Student: The target is a META domain-containing protein from Delftia. Its site combines an exposed strand edge, greasy side chains and a helix rich in polar groups. How does a 90-residue minibinder cover the greasy parts while satisfying the hydrogen bonds around them?

Target sequence: MEHIASQSALPHQNKDAEYLSAYEWNLQQAFDAVGKEKTNWKTPDSPSIKLWFSKDGDFGTRICNFMKWKYEMDADGSLQIKPGIYTMAGCPEPLMELQKWASDLLSRKFHYTLTTAITNVPPHLQLRFADGSRWELKGEPTSKTK

Starting binder: SLDRPHVEIEIMSDNKNEIMWNIQLFAKRKGAQDLVLEMTERIVRFRGRKVPVYHLIVYSLKEEGAEEILRDLEKVLRKLKEEQKRKLEQ

A model of the two together, with the target as the first chain:
């Protein structure tokens, strides 16, 4: 029974974790600390950046290598990712740089704001990182992710 | 279960991503596509500061050639371990 232990210190955040687990979160925009849009991840050879959450308290992404962590969620809307399991394939250097960029941001405490779906508007997830940068992500219902 | 070839090492470091970068770079140089890292963290005191210690287990999903690759990786990680400790001693 996962509930309870759950999600960091405060139980009322469990409904957000449940909602997050129903979607695959696709990066749409990234901004640096002064609000300038970053496009390092938008090159033709880069994969889409997608994040997923599980009800079991796992959080993961795949750029070139697969990365999965346990995560904790606090009442103040913060997320912390603990070290976990990684594939360590040799990747083209641009993908290693992209993976490092994403991992550096996710490896420190960050905050989220979740906007749930309404008619004809998909859900939105904003992540705000320790360096002042942010990501804007769009949720798509999971259909093949297990 | 760890009854397959693997490297197991602890590295005290405040830079997890540098450790991971070095493993990926090693894998690229060796053409090793099947390495998996399992990593956990605990916190220790070192010279009055709280510093992470990362427990690393690296193994290969591919048996052929795994022992030689992992021996080479172990040498890289032992050198990195000493380098990371020296950085913390500054």
């Amino acid at each position: 029974m996962e509930h309870i232990a759950s999600q960091s210190a405060l139980p009322h955040q469990n409904k957000d974790a449940e909602y997050l687990s129903a979607y695959e979160w696709n990066l749409q925009q990234a901004f640096d600390a002064v609000g300038k849009e970053k496009t390092n991840w938008k090159t033709p050879d880069s994969p889409s950046i997608k994040l997923w959450f599980s009800k079991d308290g796992d959080f993961g992404t795949r750029i070139c290598n697969f990365m999965k962590w346990k995560y904790e969620m606090d009442a103040d809307g913060s997320l912390q990712i603990k070290p976990g399991i990684y594939t360590m394939a040799g990747c083209p250097e641009p993908l290693m740089e992209l993976q490092k960029w994403a991992s550096d941001l996710l490896s420190r405490k960050f905050h989220y704001t979740l906007t749930t779906a309404i008619t004809n508007v998909p859900p939105h997830l904003q992540l705000r990182f320790a360096d002042g940068s942010r990501w804007e992500l769009k949720g798509e219902p999971t259909s093949k992710t297990k | 279960s760890l009854d397959r070839p693997h490297v197991e090492i602890e590295i005290m470091s405040d830079n997890k991503n540098e450790i991971m970068w070095n493993i990926q770079l090693f894998a690229k140089r060796k053409g090793a596509q099947d390495l998996v890292l399992e990593m956990t963290e605990r916190i220790v005191r070192f010279r009055g500061r709280k510093v992470p210690v990362y427990h690393l287990i690296v193994y290969s999903l591919k048996e052929e050639g795994a022992e030689e690759i992992l021996r080479d990786l172990e040498k890289v990680l032992r050198k990195l371990k000493e380098e990371q400790k020296r950085k913390l001693e500054q």

Tutor: Every structure and outcome here is computed, with nothing measured in a lab. The binder's second strand pairs with the backbone of target G84, Y86 and M88, while its first helix lies across target Y86 and M88 and reaches the target's helix. Each change is made on the running best, initially this starting design, and compared with it.

Student: Binder M20, in the first helix, rests against target Y86. Would M to Y at position 20 tighten or loosen the grip?

Tutor: Neither, likely: the prediction is about the same, so M20 stays. The tyrosine keeps the Y86 contact, reaches target M88 and hydrogen bonds to target Q99, while binder W21 leaves target E97. An aromatic ring seems to fit, but its extra contacts bring no clear gain.

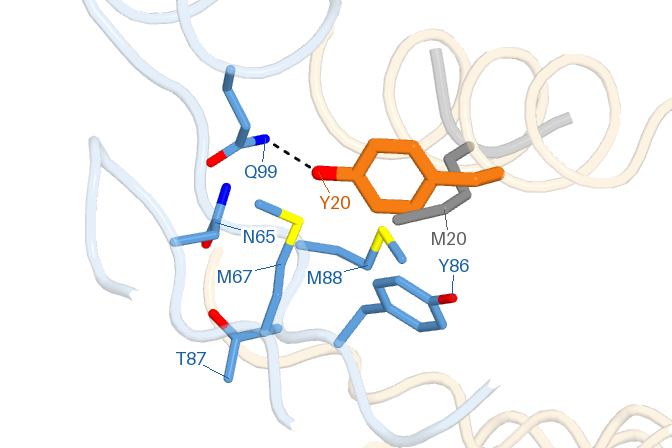
M to Y at position 20, with the old side chain gray, the new one orange, and target residues including Y86, M88 and Q99 blue. These views use one predicted model apiece and draw its polar contacts as dashes; the text goes by what most predictions agree on, which may be fewer bonds.

Student: Binder E41, on the second strand, lies against target P83. Characterise the effect of E to S at position 41.

Tutor: Very unfavourable: predicted binding suffers greatly. Serine hardly reaches P83, and binder Q24 loses its hydrogen bond to target N65. The position may need glutamate's length, its charge, or both.

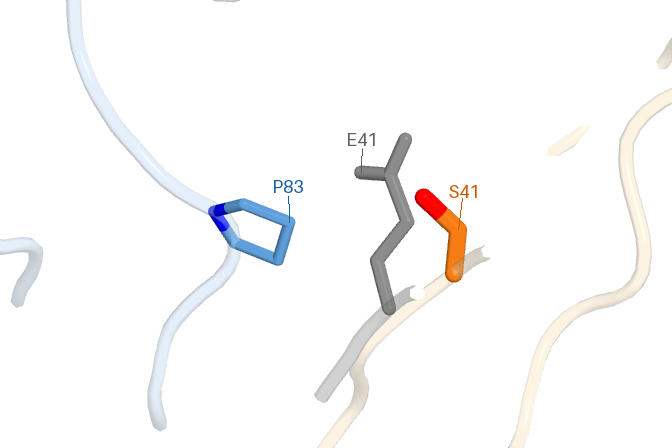
E to S at position 41, beside target P83.

Student: Binder L37 pairs its backbone with target Y86 and sets its side chain against Y86 and M88. Is binding enhanced by L to I at position 37?

Tutor: No, it is predicted to be diminished. Isoleucine keeps those contacts, but binder I23 comes away from target M88. Branching next to the backbone probably disturbs the packing around that methionine.

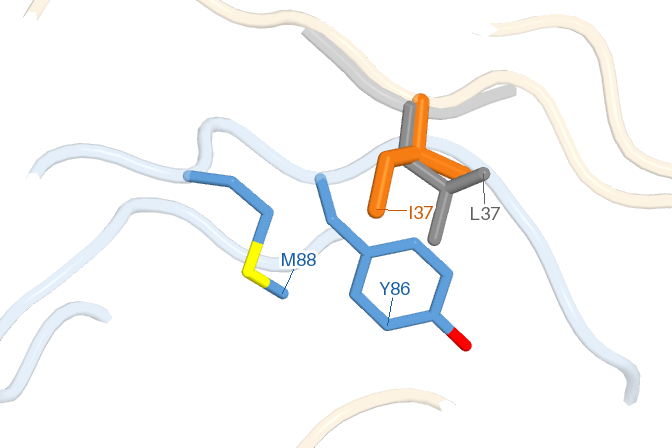
L to I at position 37, with target Y86 and M88.

Student: Binder I23 meets target M88 from the helix. Would ordering I to A at position 23 give me a better binder?

Tutor: No, a worse one, by prediction. Alanine still touches M88, as binder L35 now does, but binder Q24 loses its contacts with target M88 and N65. The bulk of isoleucine may help hold this cluster together.

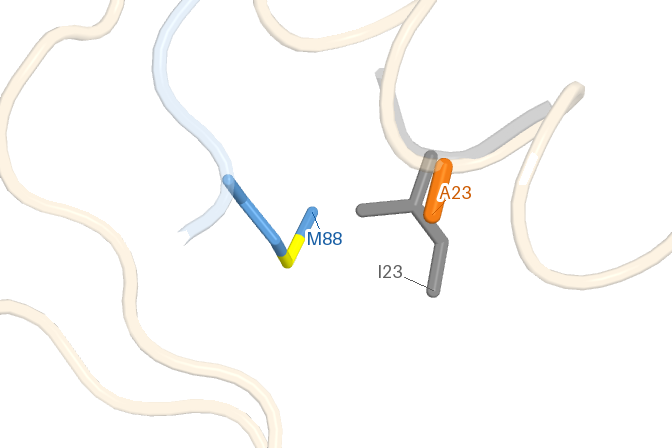
I to A at position 23, next to target M88.

Student: Back to binder L37, lying against target Y86 and M88. Does L to Q at position 37 cost us anything?

Tutor: Yes, much of the predicted binding is lost. Glutamine keeps the backbone pairing and both neighbours, though binder M39 slips off target Y86 and the helix contacts shift. A polar amide in this greasy patch probably gives up water without adequate compensation.

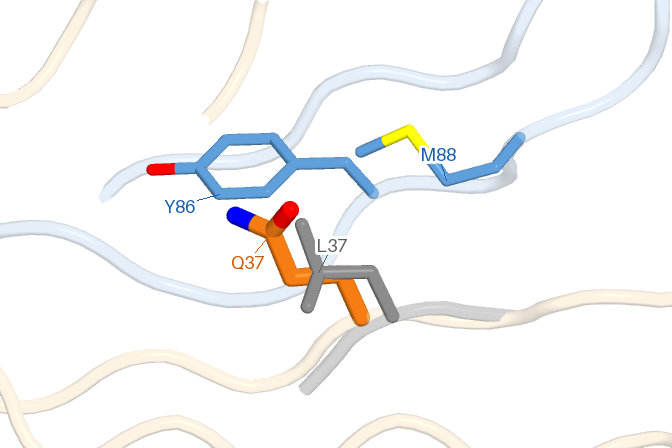
L to Q at position 37, with target Y86 and M88.

Student: Tell me if M to R at position 20, replacing the methionine against target Y86, compromises binding.

Tutor: Yes, modelled binding is compromised. Arginine still lies on Y86 and hydrogen bonds to target S103, but binder N17 loses its own bond to S103, and binder Q24 its bond to target N65. The charged tip may be displacing a useful partner.

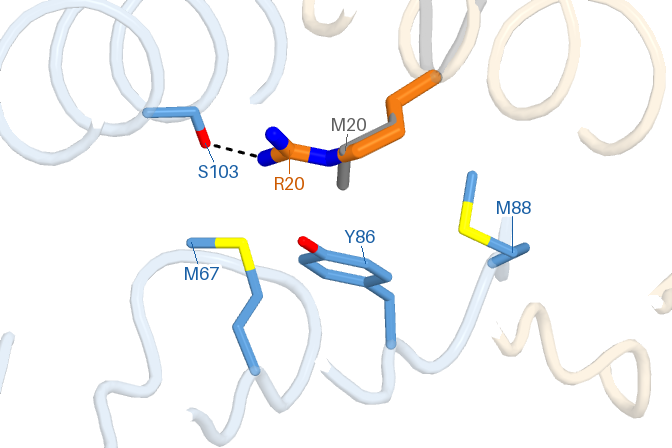
M to R at position 20, among target M67, Y86, M88 and S103.

Student: Binder A27, in the helix, only grazes target M88, A89 and G90. Would A to L at position 27 tighten or loosen the grip?

Tutor: Loosen it greatly, the prediction says. Leucine reaches M88, but binder Q24 loses that contact along with its hydrogen bonds to target N65 and Q99. The larger side chain seems to crowd out a well-placed glutamine.

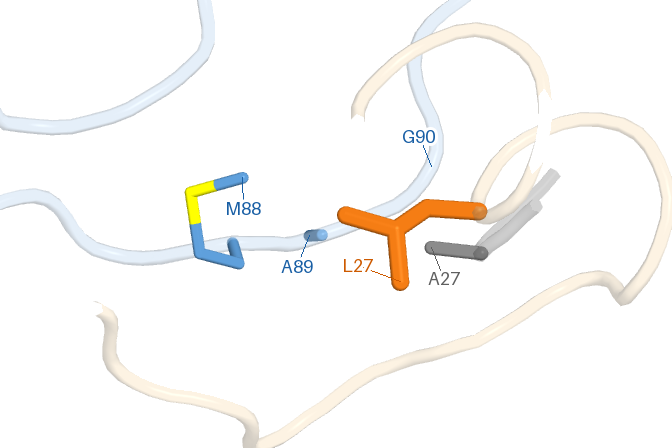
A to L at position 27, near target M88, A89 and G90.

Student: Characterise the effect of E to L at position 41, where the binder's glutamate touches target P83.

Tutor: Strongly unfavourable for predicted binding. No reliable bound arrangement emerges, so there are no contacts to interpret. Since serine also fares badly, glutamate's charge may matter more than bulk alone.

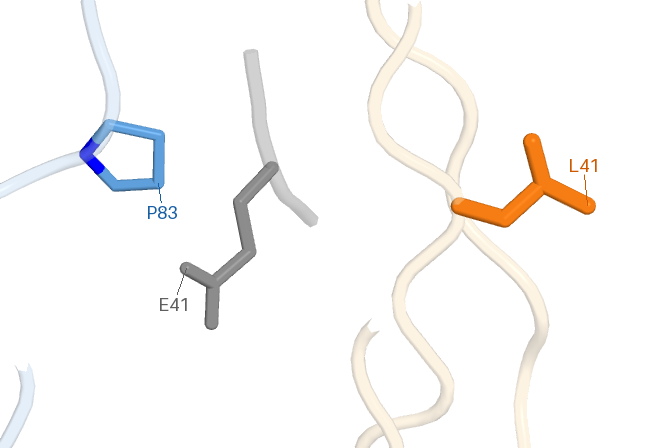
E to L at position 41, laid onto the earlier design's pose beside target P83.

Student: Is binding enhanced by M to D at position 20, again replacing the binder's contact with target Y86?

Tutor: No, it is expected to be sharply diminished, and the binder cannot be placed with confidence. Aspartate is short and charged, plausibly a poor cover for a surface that accepts methionine or tyrosine. Arginine's long hydrocarbon stem may explain its milder penalty.

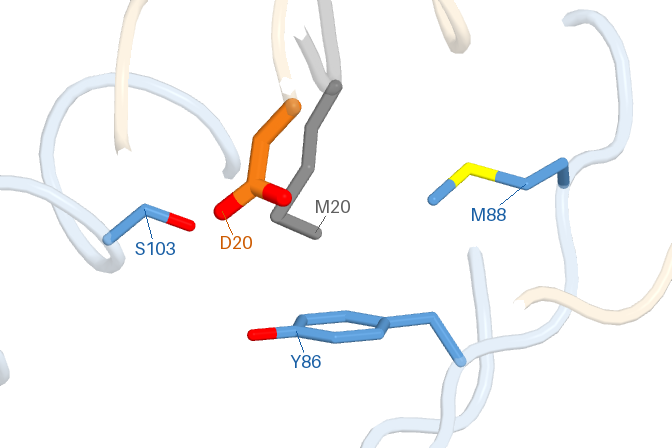
M to D at position 20, with target Y86, M88 and S103.

Student: Binder K28, in the helix, only brushes target G90 through E93 and M96. Would ordering K to R at position 28 give me a better binder?

Tutor: Yes, a better predicted binder, and it becomes the running best. Arginine lies against target E93 and forms a salt bridge with it, although binder M39 leaves target Y86. Its longer reach and broad charged tip probably suit that acidic side chain. R28 is carried forward.

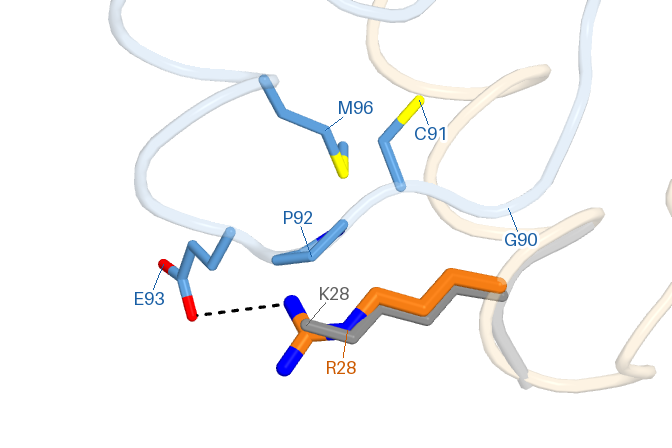
K to R at position 28, with target G90, C91, P92, E93 and M96.

Student: With R28 in place, does A to K at position 27 cost anything? That alanine just skims target M88, A89 and G90.

Tutor: Yes, computed binding drops steeply, leaving no trustworthy picture of the complex. Greasy leucine and charged lysine both do badly, which suggests a shortage of room beside this target loop.

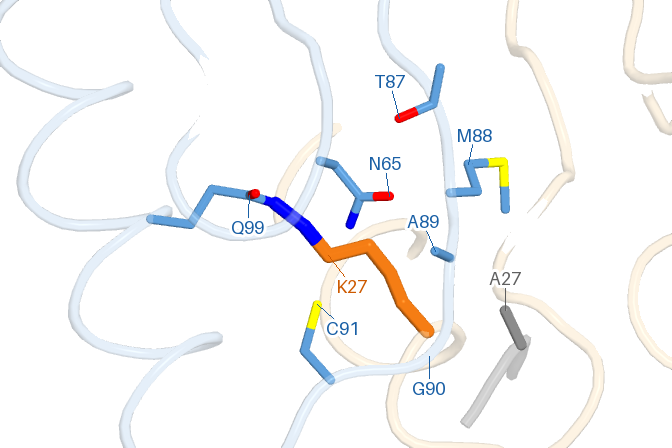
A to K at position 27, with target residues including N65, M88, A89 and Q99.

Student: Binder W21 spreads over M96, E97 and K100 on the target's helix. Tell me if W to M at position 21 compromises binding.

Tutor: Yes, in the prediction it does. Methionine retains only K100. Binder L25 and R28 now touch M96, but R28 no longer lies closely against target E93. A thin, flexible chain probably cannot replace the broad indole ring.

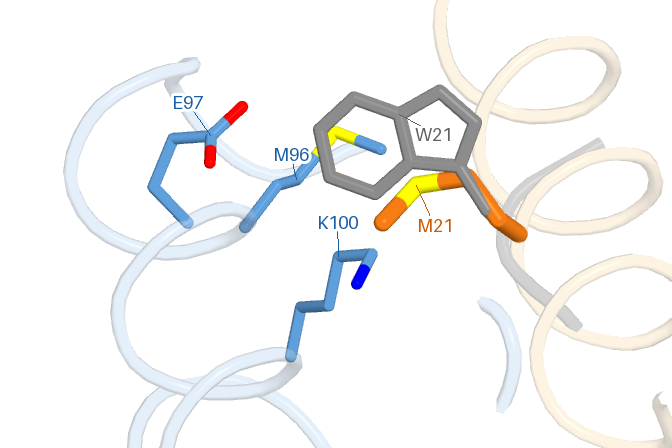
W to M at position 21, against target M96, E97 and K100.

Student: Binder Y54, on the third strand, touches target P83. Would Y to F at position 54 tighten or loosen the grip?

Tutor: Loosen it, as modelled. Phenylalanine makes only glancing contact with P83. The hydroxyl may supply reach or help position the ring, though no hydrogen bond from it to the target is evident.

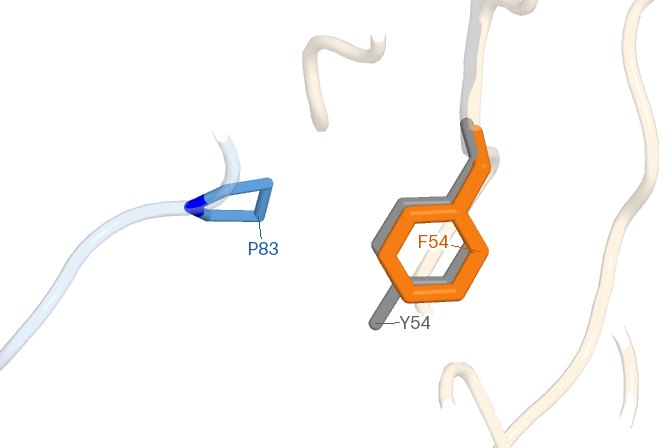
Y to F at position 54, beside target P83.

Student: Characterise the effect of I to W at position 23, where the binder's isoleucine sits against target M88.

Tutor: Very unfavourable: expected binding suffers badly, and no dependable pose is found. Tryptophan is probably too large. Together with the alanine design, this suggests a space suited to a medium-sized hydrophobic group.

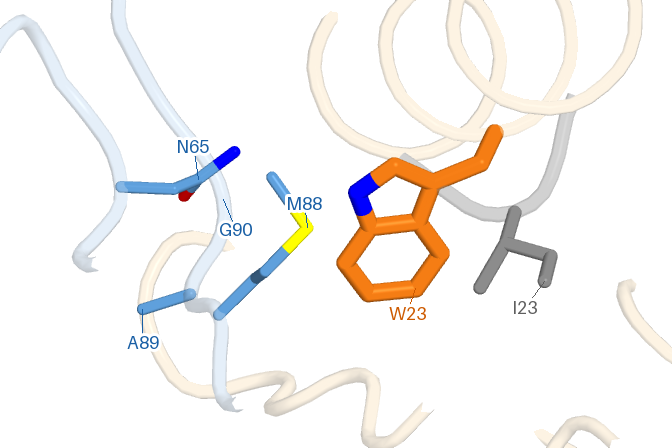
I to W at position 23, with target N65, M88, A89 and G90.

Student: Binder L35, on the second strand, meets target M88 through both backbone pairing and its side chain. Is binding enhanced by L to F at position 35?

Tutor: No, predicted binding is greatly diminished. Phenylalanine keeps both interactions, while binder E38 loses touch with target I85. The ring might strain the paired strands, but the contacts do not explain so large a drop.

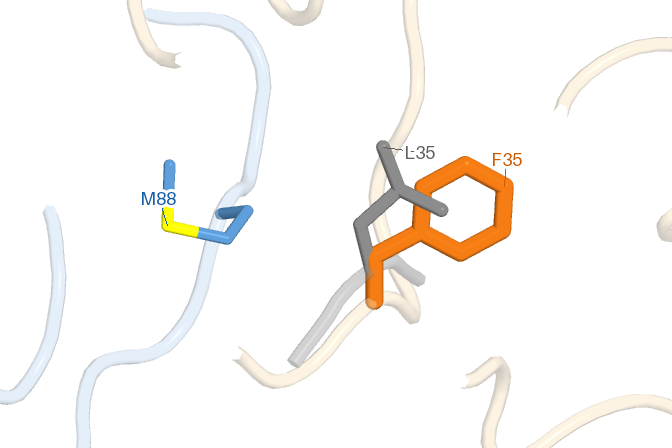
L to F at position 35, next to target M88.

Student: Binder Q33, in the loop before that strand, scarcely reaches target A89. Would ordering Q to W at position 33 give me a better binder?

Tutor: No, a far worse one is predicted. Tryptophan settles against target A89 and G90, but the backbone hydrogen bond between binder A32 and target G90 disappears. Accommodating the ring may pull the loop out of position.

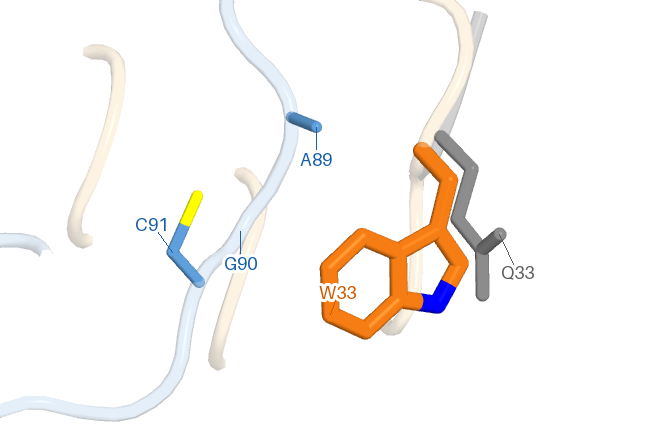
Q to W at position 33, near target A89, G90 and C91.

Student: Does L to V at position 37 cost anything, given the leucine's contacts with target Y86 and M88?

Tutor: Yes, modelled binding falls. Valine keeps the backbone pairing and both neighbours, so the contacts offer no clear cause. Like isoleucine, it branches close to the backbone, suggesting that leucine's shape matters as well as its greasiness.

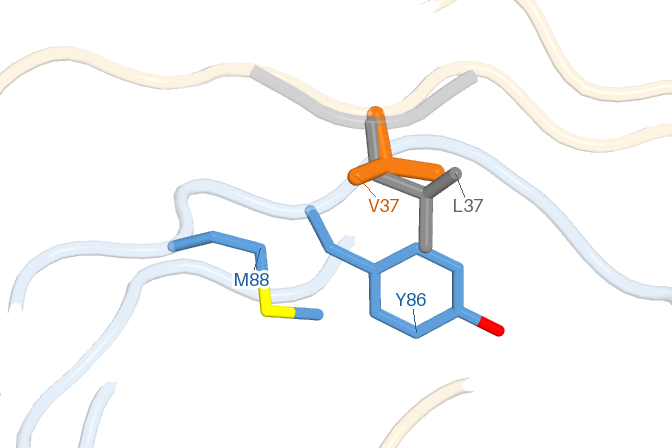
L to V at position 37, with target Y86 and M88.

Student: Tell me if Q to K at position 33, where the glutamine lightly brushes target A89, compromises binding.

Tutor: Yes, predicted binding is compromised, though less than with tryptophan. Lysine also only grazes A89, and the contacts leave the loss unexplained. Q33 stays.

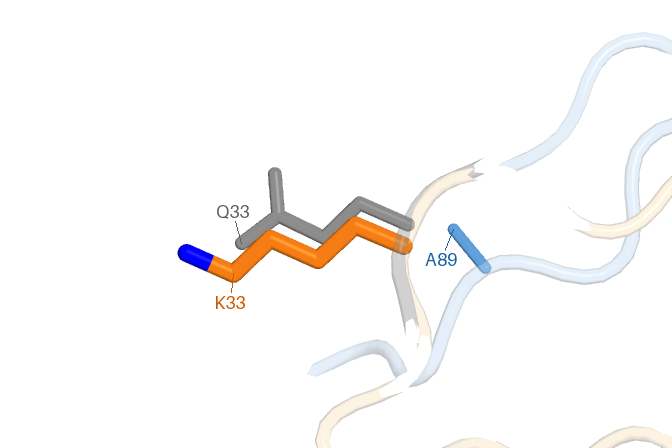
Q to K at position 33, beside target A89.

Student: Binder K16, early in the first helix, leans on target P83. Would K to P at position 16 tighten or loosen the grip?

Tutor: Tighten it greatly, by prediction, making this the running best. Proline has no lasting target contact itself. Next door, binder N17 switches its hydrogen bond from the side chain of target S103 to its backbone and gains one to target S107. Binder L25 meets target M96, while the salt bridge from R28 to target E93 is lost. Proline restricts the backbone and often suits the start of a helix, so it may help by positioning N17.

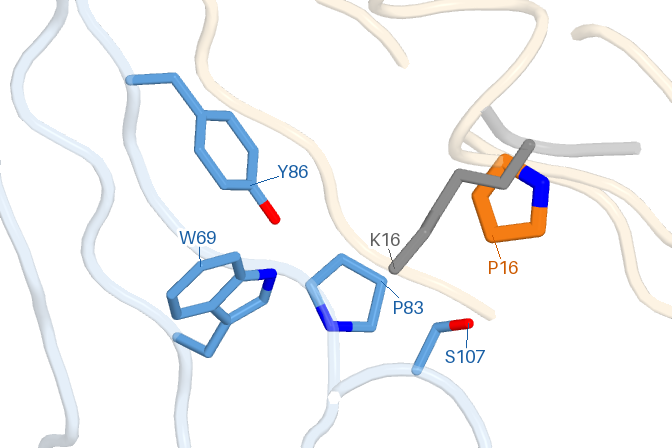
K to P at position 16, with target W69, P83, Y86 and S107.

Student: Which design is best overall?

Tutor: The one combining K to R at position 28 with K to P at position 16, which is predicted to bind far better than the start.

Final binder: SLDRPHVEIEIMSDNPNEIMWNIQLFARRKGAQDLVLEMTERIVRFRGRKVPVYHLIVYSLKEEGAEEILRDLEKVLRKLKEEQKRKLEQ

Its interface is modelled with confidence. Binder R28 lies against target E93 and M96 and hydrogen bonds to the backbone of target C91, while binder E41 forms a salt bridge with target K82.

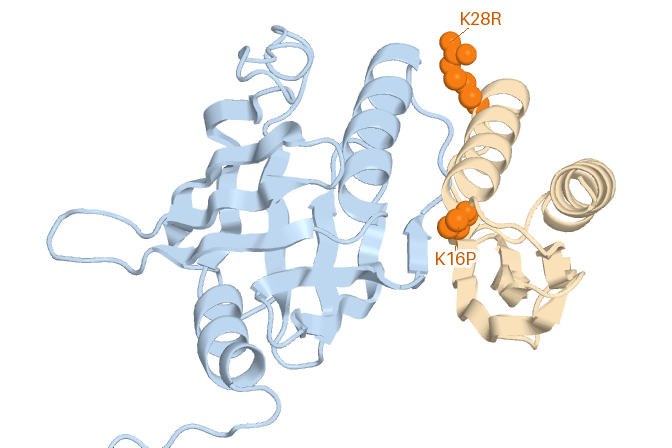
The whole final complex, with the target pale blue, the binder pale orange and the side chains that differ from the start as orange spheres.

Student: So what does this target want from a binder?

Tutor: The predictions favor a strand that pairs binder L35, L37 and M39 with the target's backbone, and closely fitted hydrophobic groups around target Y86 and M88: leucines at 35 and 37, isoleucine at 23, and methionine or tyrosine at 20. A small A27 appears to leave binder Q24 room to bond with target N65 and Q99.

Around that core, they favor binder W21 and R28 against the target's helix, E41 and Y54 beside target P83, Q33 in the loop, and P16 ahead of the hydrogen-bonding N17. They disfavor charge at 20, polar or beta-branched replacements at 37, trimming at 21, 23 or 54, and added bulk at 23, 27, 33 or 35, even when it creates new contacts.